# Mutating a minibinder against a DUF4258 domain-containing protein

The binder covers a mixed surface on its target, a DUF4258 domain-containing protein from the Parcubacteria group. Strands present aromatic and aliphatic side chains with charged residues among them. Toward the target's C-terminus, a loop rich in proline and isoleucine leads into a helix with both hydrophobic and acidic residues. The binder, a 66-residue miniprotein, meets this surface with three helices and their adjoining loops.

Target sequence: MSGKYDNLKIMKFKFPKNDDKYYWTNHVGRKMMFYGLSADRIKRVMRSPQRSENGIAEGTIAVMHPAGSKARPSEVWVMYQAPSKRGKGRKIVITAWRYPGISPVRDEIPIPADILEELKRDGIIK

Starting binder sequence: EEYEFSLKQIFKLMLAFFEGQFIRKSGLSKKRAKEIFKRIKKAGEKFANDEELQEQFNRQLYRIIR

The two are predicted to dock like this:
Amino acid sequence: MSGKYDNLKIMKFKFPKNDDKYYWTNHVGRKMMFYGLSADRIKRVMRSPQRSENGIAEGTIAVMHPAGSKARPSEVWVMYQAPSKRGKGRKIVITAWRYPGISPVRDEIPIPADILEELKRDGIIK
Amino acid sequence: EEYEFSLKQIFKLMLAFFEGQFIRKSGLSKKRAKEIFKRIKKAGEKFANDEELQEQFNRQLYRIIR
Repeated sequence: MSGKYDNLKIMKFKFPKNDDKYYWTNHVGRKMMFYGLSADRIKRVMRSPQRSENGIAEGTIAVMHPAGSKARPSEVWVMYQAPSKRGKGRKIVITAWRYPGISPVRDEIPIPADILEELKRDGIIK
Repeated sequence: EEYEFSLKQIFKLMLAFFEGQFIRKSGLSKKRAKEIFKRIKKAGEKFANDEELQEQFNRQLYRIIR
């Protein structure tokens, strides 16, 4: 059964290399694998975002491209730290994700019921 | 290295992102939205070291806030 190991080596995700423009965290590498997001896709979202969200933390920005189709819209988000002297002028790519996300394998560890009841009373959820 | 983030740090950043979305989209006063989200953050603290559970928690937040 040696072929299983060789197949995994051939079929591996290639973690993007850090350069003078980008530092790729280990965490974003894991999210790229989980969500099927290429480095080129993430760079495009950061270069030409359709939405930008600030106010997360000092120097931290979340940016988005729409994805999917008109019938089934989704979003790709990237969170990064803007270039700074401490980062040596690089964007530090913290994480990335998709909305609505990948189908849950486990969806049973949620927000506590008392909080959900309160949100229902406030009309935020059904 | 010095630019790496722990799972706890990543979770805090994601919660801050969701809080901002919640304040803008919920229709609640800022005070009430923050009060509710403080309890959401507290509930999430026990997942500080579990990436899969944090991902599930974040997906639930997305459904609530959308």

All structures and binding effects described here are computed, and none has been measured. Each variant is made from the best design so far, the incumbent, and compared with it. Mutations always refer to the binder.

## R39Y, F57I and Q60F

Together, R39Y, F57I and Q60F are predicted to be severely damaging. In the starting design, binder Arg39 on helix 2 forms salt bridges with target Asp114 and Glu118. On helix 3, binder Phe57 rests against target Pro110 and Ile111, and binder Gln60 hydrogen-bonds to the Ile111 backbone. The variant cannot be placed reliably on the target. Tyrosine lacks arginine's charge and a phenylalanine side chain cannot make glutamine's hydrogen bond, but each mutation's share of the harm is unknown.

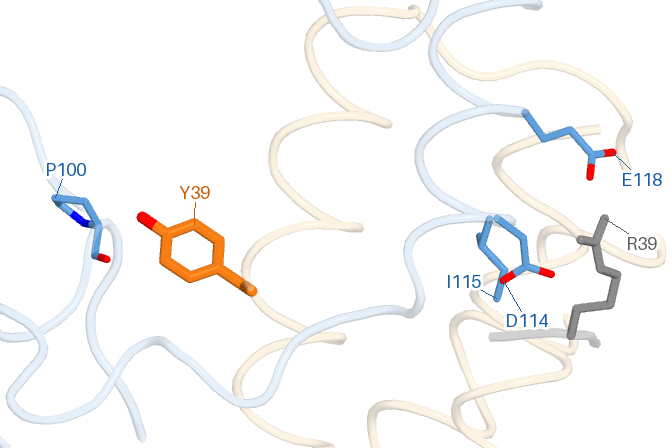
R39Y near target Asp114, Ile115 and Glu118, with the variant overlaid on the earlier pose, the old side chain gray, the new one orange and target residues blue. These views use one predicted model apiece and draw its polar contacts as dashes; the discussion ignores those that don't recur across predictions.

## I10V

I10V is predicted to improve binding, and the variant becomes the incumbent. Binder Ile10, on helix 1, lies against target His27. Valine keeps that contact and adds target Thr95, while binder Leu13 and Tyr62 gain packing with target Ile56 and Trp97, respectively. Valine retains isoleucine's beta branch with one carbon fewer, which may let the helix settle closer to the target's strands.

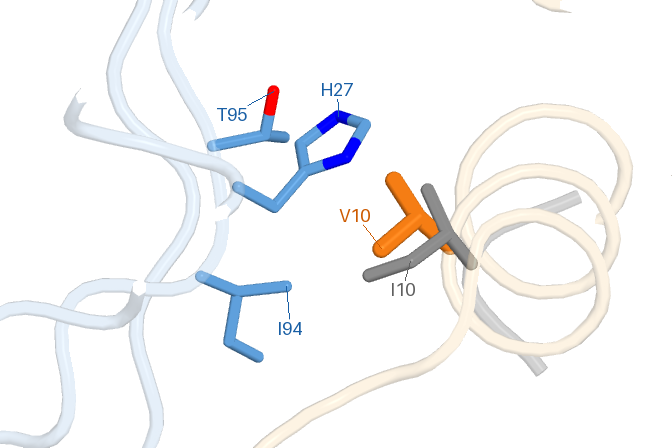
I10V beside target His27, Ile94 and Thr95.

## Y3R, A43I and E55L

The combination of Y3R, A43I and E55L is predicted to impair binding. In the binder's opening loop, Tyr3 contacts target Tyr23, Gly87, Ile92 and the Arg86 backbone; arginine keeps only Ile92 and adds a hydrogen bond to target Gln81. Binder Ile43 reaches target Ile115 as well as Pro112. Binder Leu55 touches target Phe34 but forfeits glutamate's salt bridge to target Lys31 and hydrogen bond to Tyr35. The added hydrophobic contact may be too little to repay these losses.

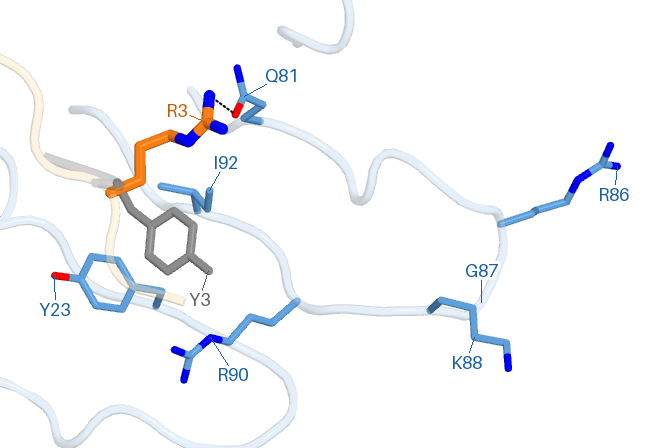
Y3R among target Tyr23, Gln81, Arg86 and Ile92.

## F57I

On its own, F57I is predicted to be damaging. Binder Phe57 leans on target Ile111 in the incumbent, whereas isoleucine meets Pro110 instead. Both side chains are hydrophobic, so this target loop probably favors the reach and broad face of the ring.

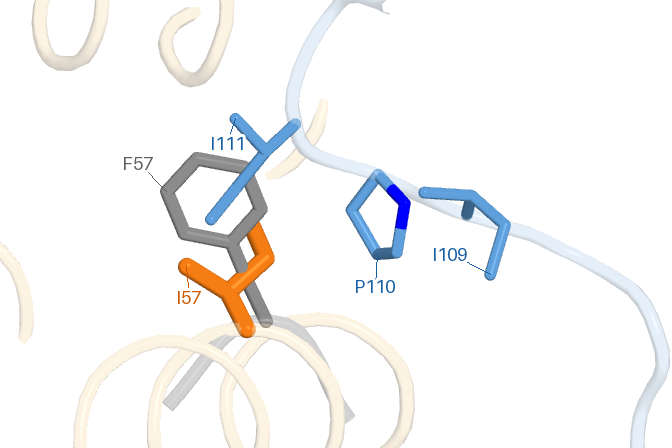
F57I against target Ile109, Pro110 and Ile111.

## L53D

L53D is predicted to impair binding severely. Binder Leu53, on helix 3, sits against target Ile109, and with aspartate there the model finds no dependable binding arrangement. A carboxylate is costly to withdraw from water, which could explain its poor fit beside a nonpolar partner.

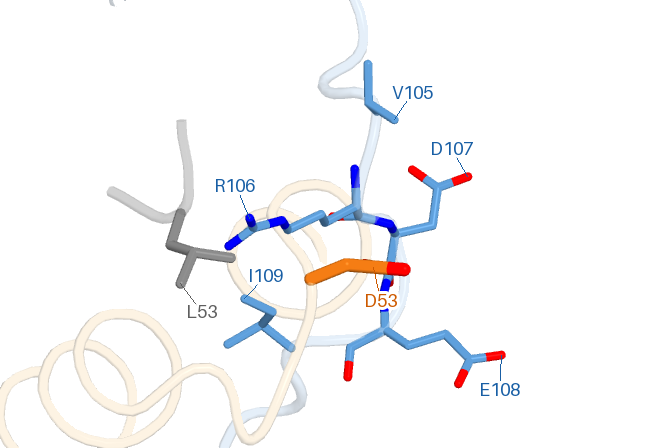
L53D overlaid on the earlier pose, beside the target loop from Val105 to Ile109.

## L13H, R32E and D50L

A variant carrying L13H, R32E and D50L is predicted to be highly damaging. In the incumbent, binder Leu13 nestles among target Ile56, Met79 and Ile94, binder Arg32 pairs with target Glu118 and Asp122, and binder Asp50 has no lasting target partner. The variant's placement is uncertain. Polar histidine in a hydrophobic patch and glutamate facing an acidic helix are both plausible causes.

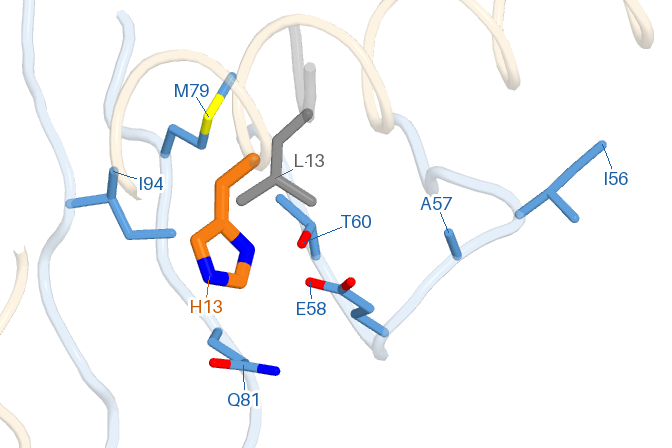
L13H with target Ile56, Met79 and Ile94.

## E52I

For E52I, the predicted effect is severely damaging. Binder Glu52, on helix 3, makes no persistent contact with the target in the incumbent, yet the isoleucine variant has no well-defined position on it. The contacts do not explain this result.

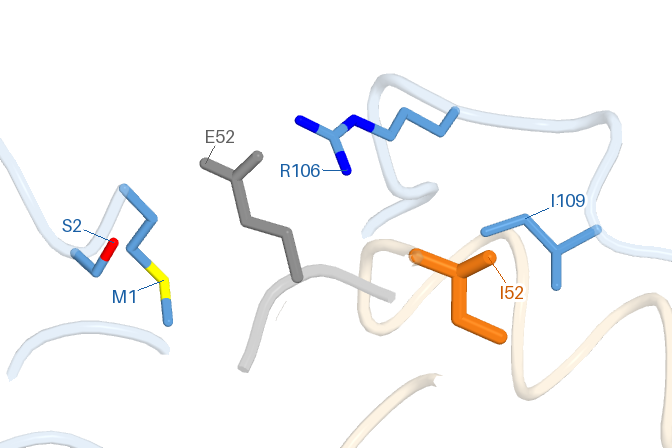
E52I superimposed on the earlier pose, near target Arg106 and Ile109.

## E1N

E1N is predicted to be advantageous and joins I10V in the incumbent. Binder Glu1 has no regular partner, whereas asparagine hydrogen-bonds to target Tyr23, possibly securing the end of the chain. Other contacts shift too: binder Tyr3 releases target Arg86 and Ile92, and binder Tyr62 trades a hydrogen bond with target Trp97 for one with Glu75. The new terminal bond may therefore be only part of the explanation.

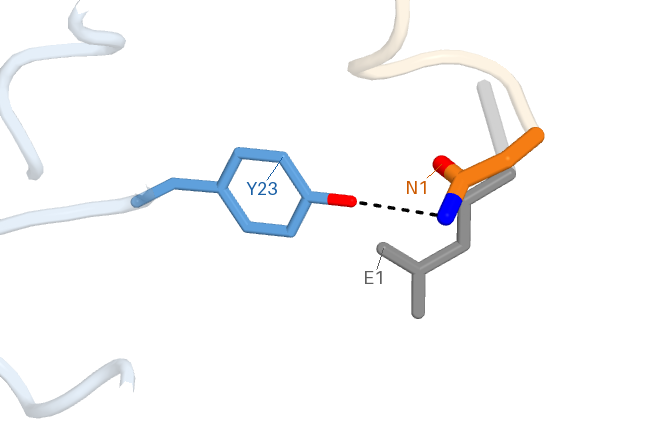
E1N next to target Tyr23.

## L7G, Q21D and I36R

Introducing L7G, Q21D and I36R is predicted to impair binding. Binder position 7 only grazes target His27 before and after, although glycine generally destabilizes helices. Binder Asp21 loses glutamine's hydrogen bond to target Arg51. At binder position 36, packing against target Leu119 gives way to a salt bridge with Asp122, while binder Arg32 loses its bridge to target Glu118. A new ion pair can thus come at the price of existing interactions.

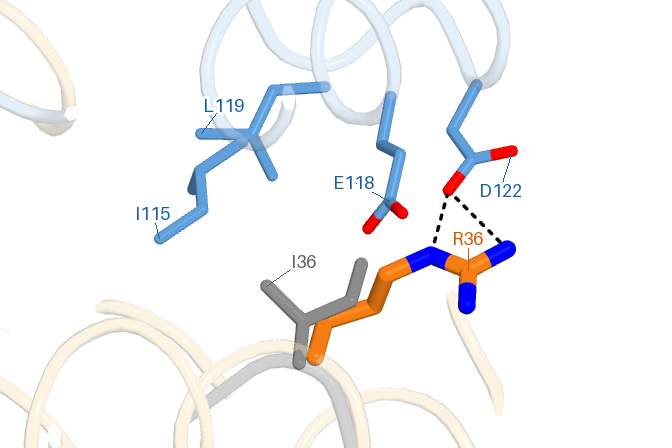
I36R facing target Ile115, Glu118, Leu119 and Asp122.

## Y3E, L28K and Y62E

Y3E, L28K and Y62E are jointly predicted to impair binding greatly. Binder Glu3 loses the packing that tyrosine makes with target Tyr23, and binder Asn1 and Glu4 lose their hydrogen bonds to the same residue, suggesting that the opening loop loosens. Binder Lys28 retains contact with target Asp122 and Ile124 and adds a hydrogen bond to the Asp122 backbone. Binder Glu62 stays against target Tyr99 but gives up hydrogen bonds to Glu75 and Trp77.

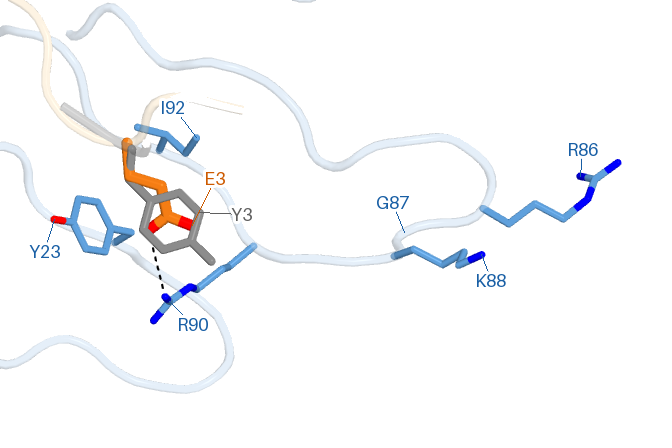
Y3E near target Tyr23, Arg86 and Ile92.

## Q60D, Y62Q and I64L

With Q60D, Y62Q and I64L, binding is predicted to improve, and all three pass into the incumbent. Binder Asp60 only skims target Pro110 and Ile111, losing glutamine's packing and backbone hydrogen bond. Binder Gln62 remains against target Tyr99 and hydrogen-bonds to Trp97 in place of Glu75 and Trp77. Binder Leu64 keeps target Leu119 and Ile125 but leaves Ile111.

The contacts alone do not account for the gain. Leucine and glutamine favor helices more than the residues they replace, which might help, but no mutation here can be credited individually.

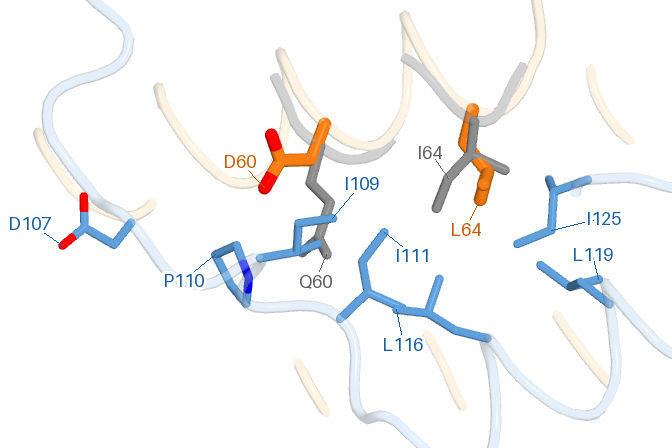
I64L and Q60D with target Pro110, Ile111, Leu119 and Ile125.

## R66Y

R66Y is predicted to be damaging. At the binder's C-terminus, Arg66 lies along target Tyr99 and forms a salt bridge with Glu75. Tyrosine preserves only the packing, so the positive charge seems to be what is missed.

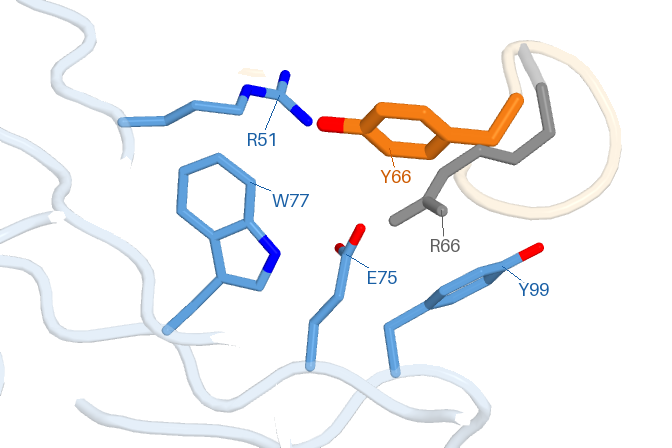
R66Y beside target Glu75, Trp77 and Tyr99.

## V10S, F57V and R59G

Combining V10S, F57V and R59G is predicted to be very damaging. Binder Val10 fits against target His27, Ile94 and Thr95, binder Phe57 covers target Pro110 and Ile111, and binder Arg59 makes only glancing contacts. No convincing complex emerges for the variant. Smaller side chains probably strip packing from both patches, and glycine may also weaken helix 3.

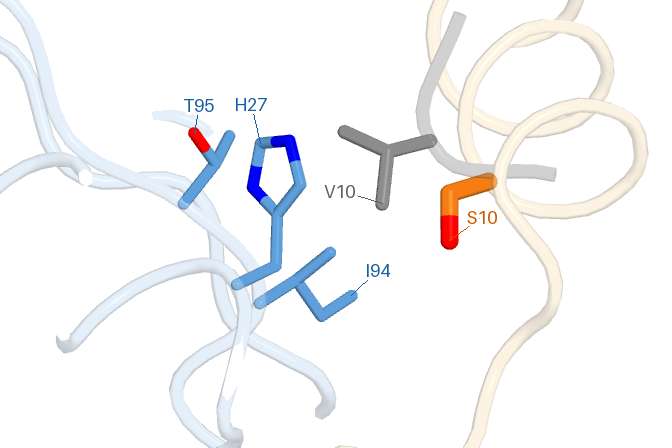
V10S overlaid on the earlier pose, with target His27, Ile94 and Thr95.

## Q21R

Q21R is predicted to be tolerated, with essentially no change, so the incumbent keeps glutamine. Binder Gln21 lightly brushes target Arg51. Arginine forms a salt bridge with target Glu53 but also brings its positive charge near Arg51, and the attraction and repulsion may roughly cancel.

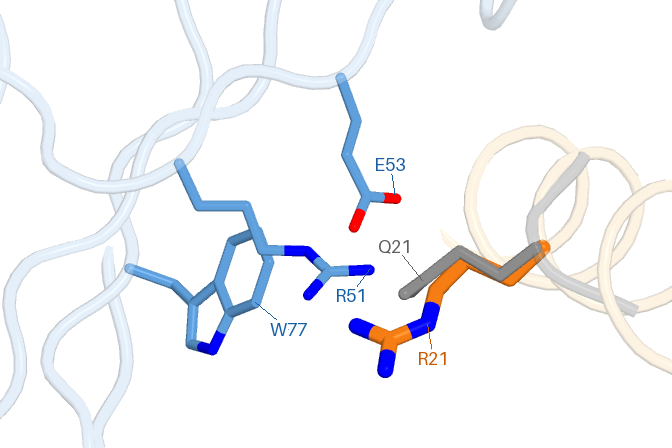
Q21R near target Arg51, Glu53 and Trp77.

## V10L

The V10L mutation is predicted to impair binding. Leucine retains valine's contact with target His27 but loses Ile94 and Thr95. Since valine also outperforms isoleucine, this site appears to suit a compact side chain, and extra hydrophobic bulk seems to spoil the fit.

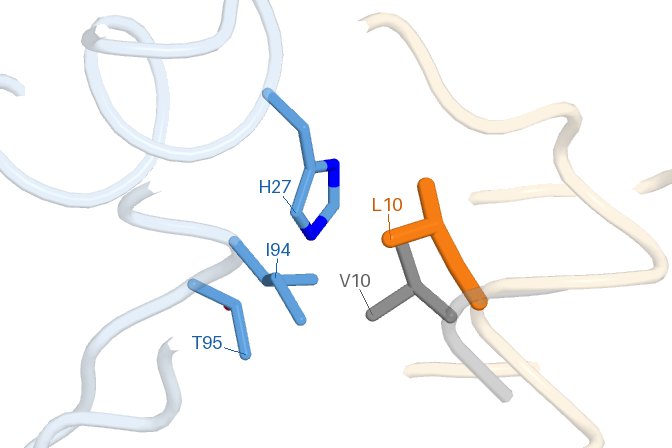
V10L against target His27, Ile94 and Thr95.

## F22L, L53D and R63W

As a group, F22L, L53D and R63W are predicted to be severely damaging. In the incumbent, binder Phe22 contacts target Leu119, while binder Leu53 and Arg63 just reach target Arg106 and Tyr99, respectively. The variant's own contacts cannot be assigned with confidence. L53D alone has a similarly large effect in an earlier incumbent and could suffice here, so little can be inferred about the other two mutations.

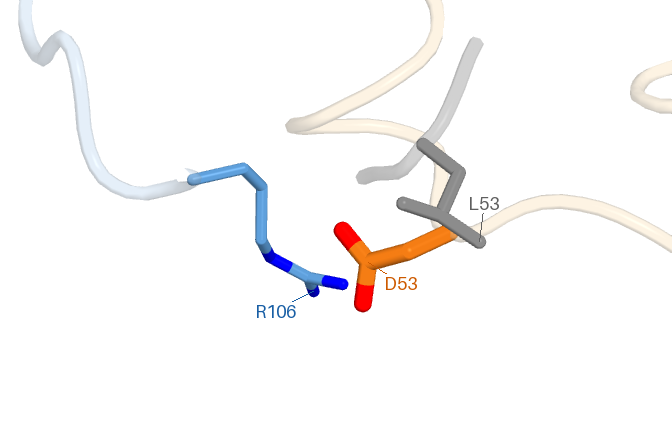
L53D superimposed on the earlier pose, near target Arg106.

## S26T

S26T is predicted to be damaging. Binder Ser26, on helix 1, scarcely meets target Ile124, whereas threonine packs against it. This added contact does not explain the outcome, though threonine's beta branch may sit awkwardly in the helix.

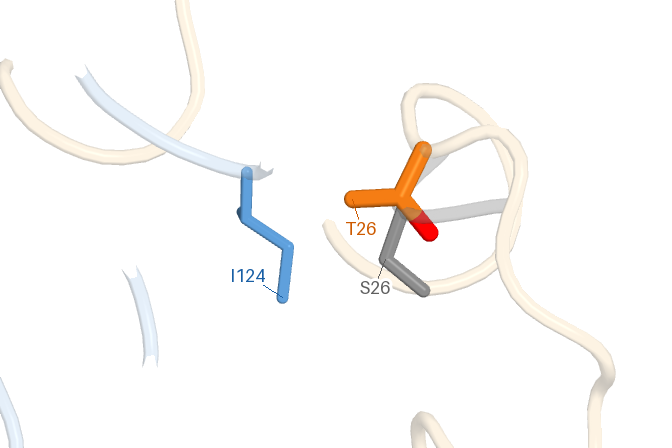
S26T beside target Ile124.

## The design with E1N, I10V, Q60D, Y62Q and I64L

The best design overall carries E1N, I10V, Q60D, Y62Q and I64L. It is predicted to bind far better than the starting design, and its interface is modelled with confidence.

Final binder sequence: NEYEFSLKQVFKLMLAFFEGQFIRKSGLSKKRAKEIFKRIKKAGEKFANDEELQEQFNRDLQRLIR

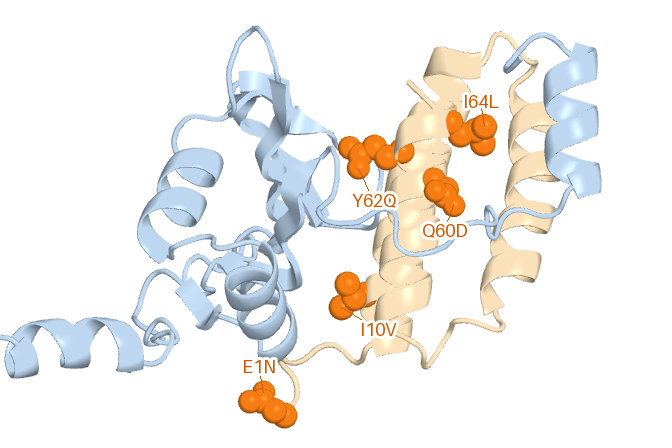
The final complex, with the target pale blue, the binder pale orange and side chains that differ from the start as orange spheres.

## What this target wants from a binder

Against the target's strands, the predictions favor well-fitted hydrophobic side chains on helix 1: compact valine at position 10, accompanied by Leu13 and by Met14 and Phe17, the last two untested by mutation. The target's Pro110 and Ile111 are best served by an aromatic ring at binder position 57. Nonpolar binder residues 22, 36 and 64 gather around target Leu119.

Around these patches, the favored designs offer matching polar partners. Binder Arg32 and Arg39 face the target's acidic helix, binder Glu55 pairs with target Lys31, and binder Arg66 pairs with target Glu75. Binder Asn1, Tyr3 and Glu4 engage target Tyr23, while binder Gln62 hydrogen-bonds to target Trp97. Among these, only positions 1 and 66 are tested singly.

The predictions argue against leucine or isoleucine at binder position 10, threonine at 26, isoleucine at 52, aspartate at 53, and loss of the ring at 57 or the charge at 66. They favor preserving shape and charge complementarity over simply adding contacts, and they call for care even at positions that seem to make little contact with the target.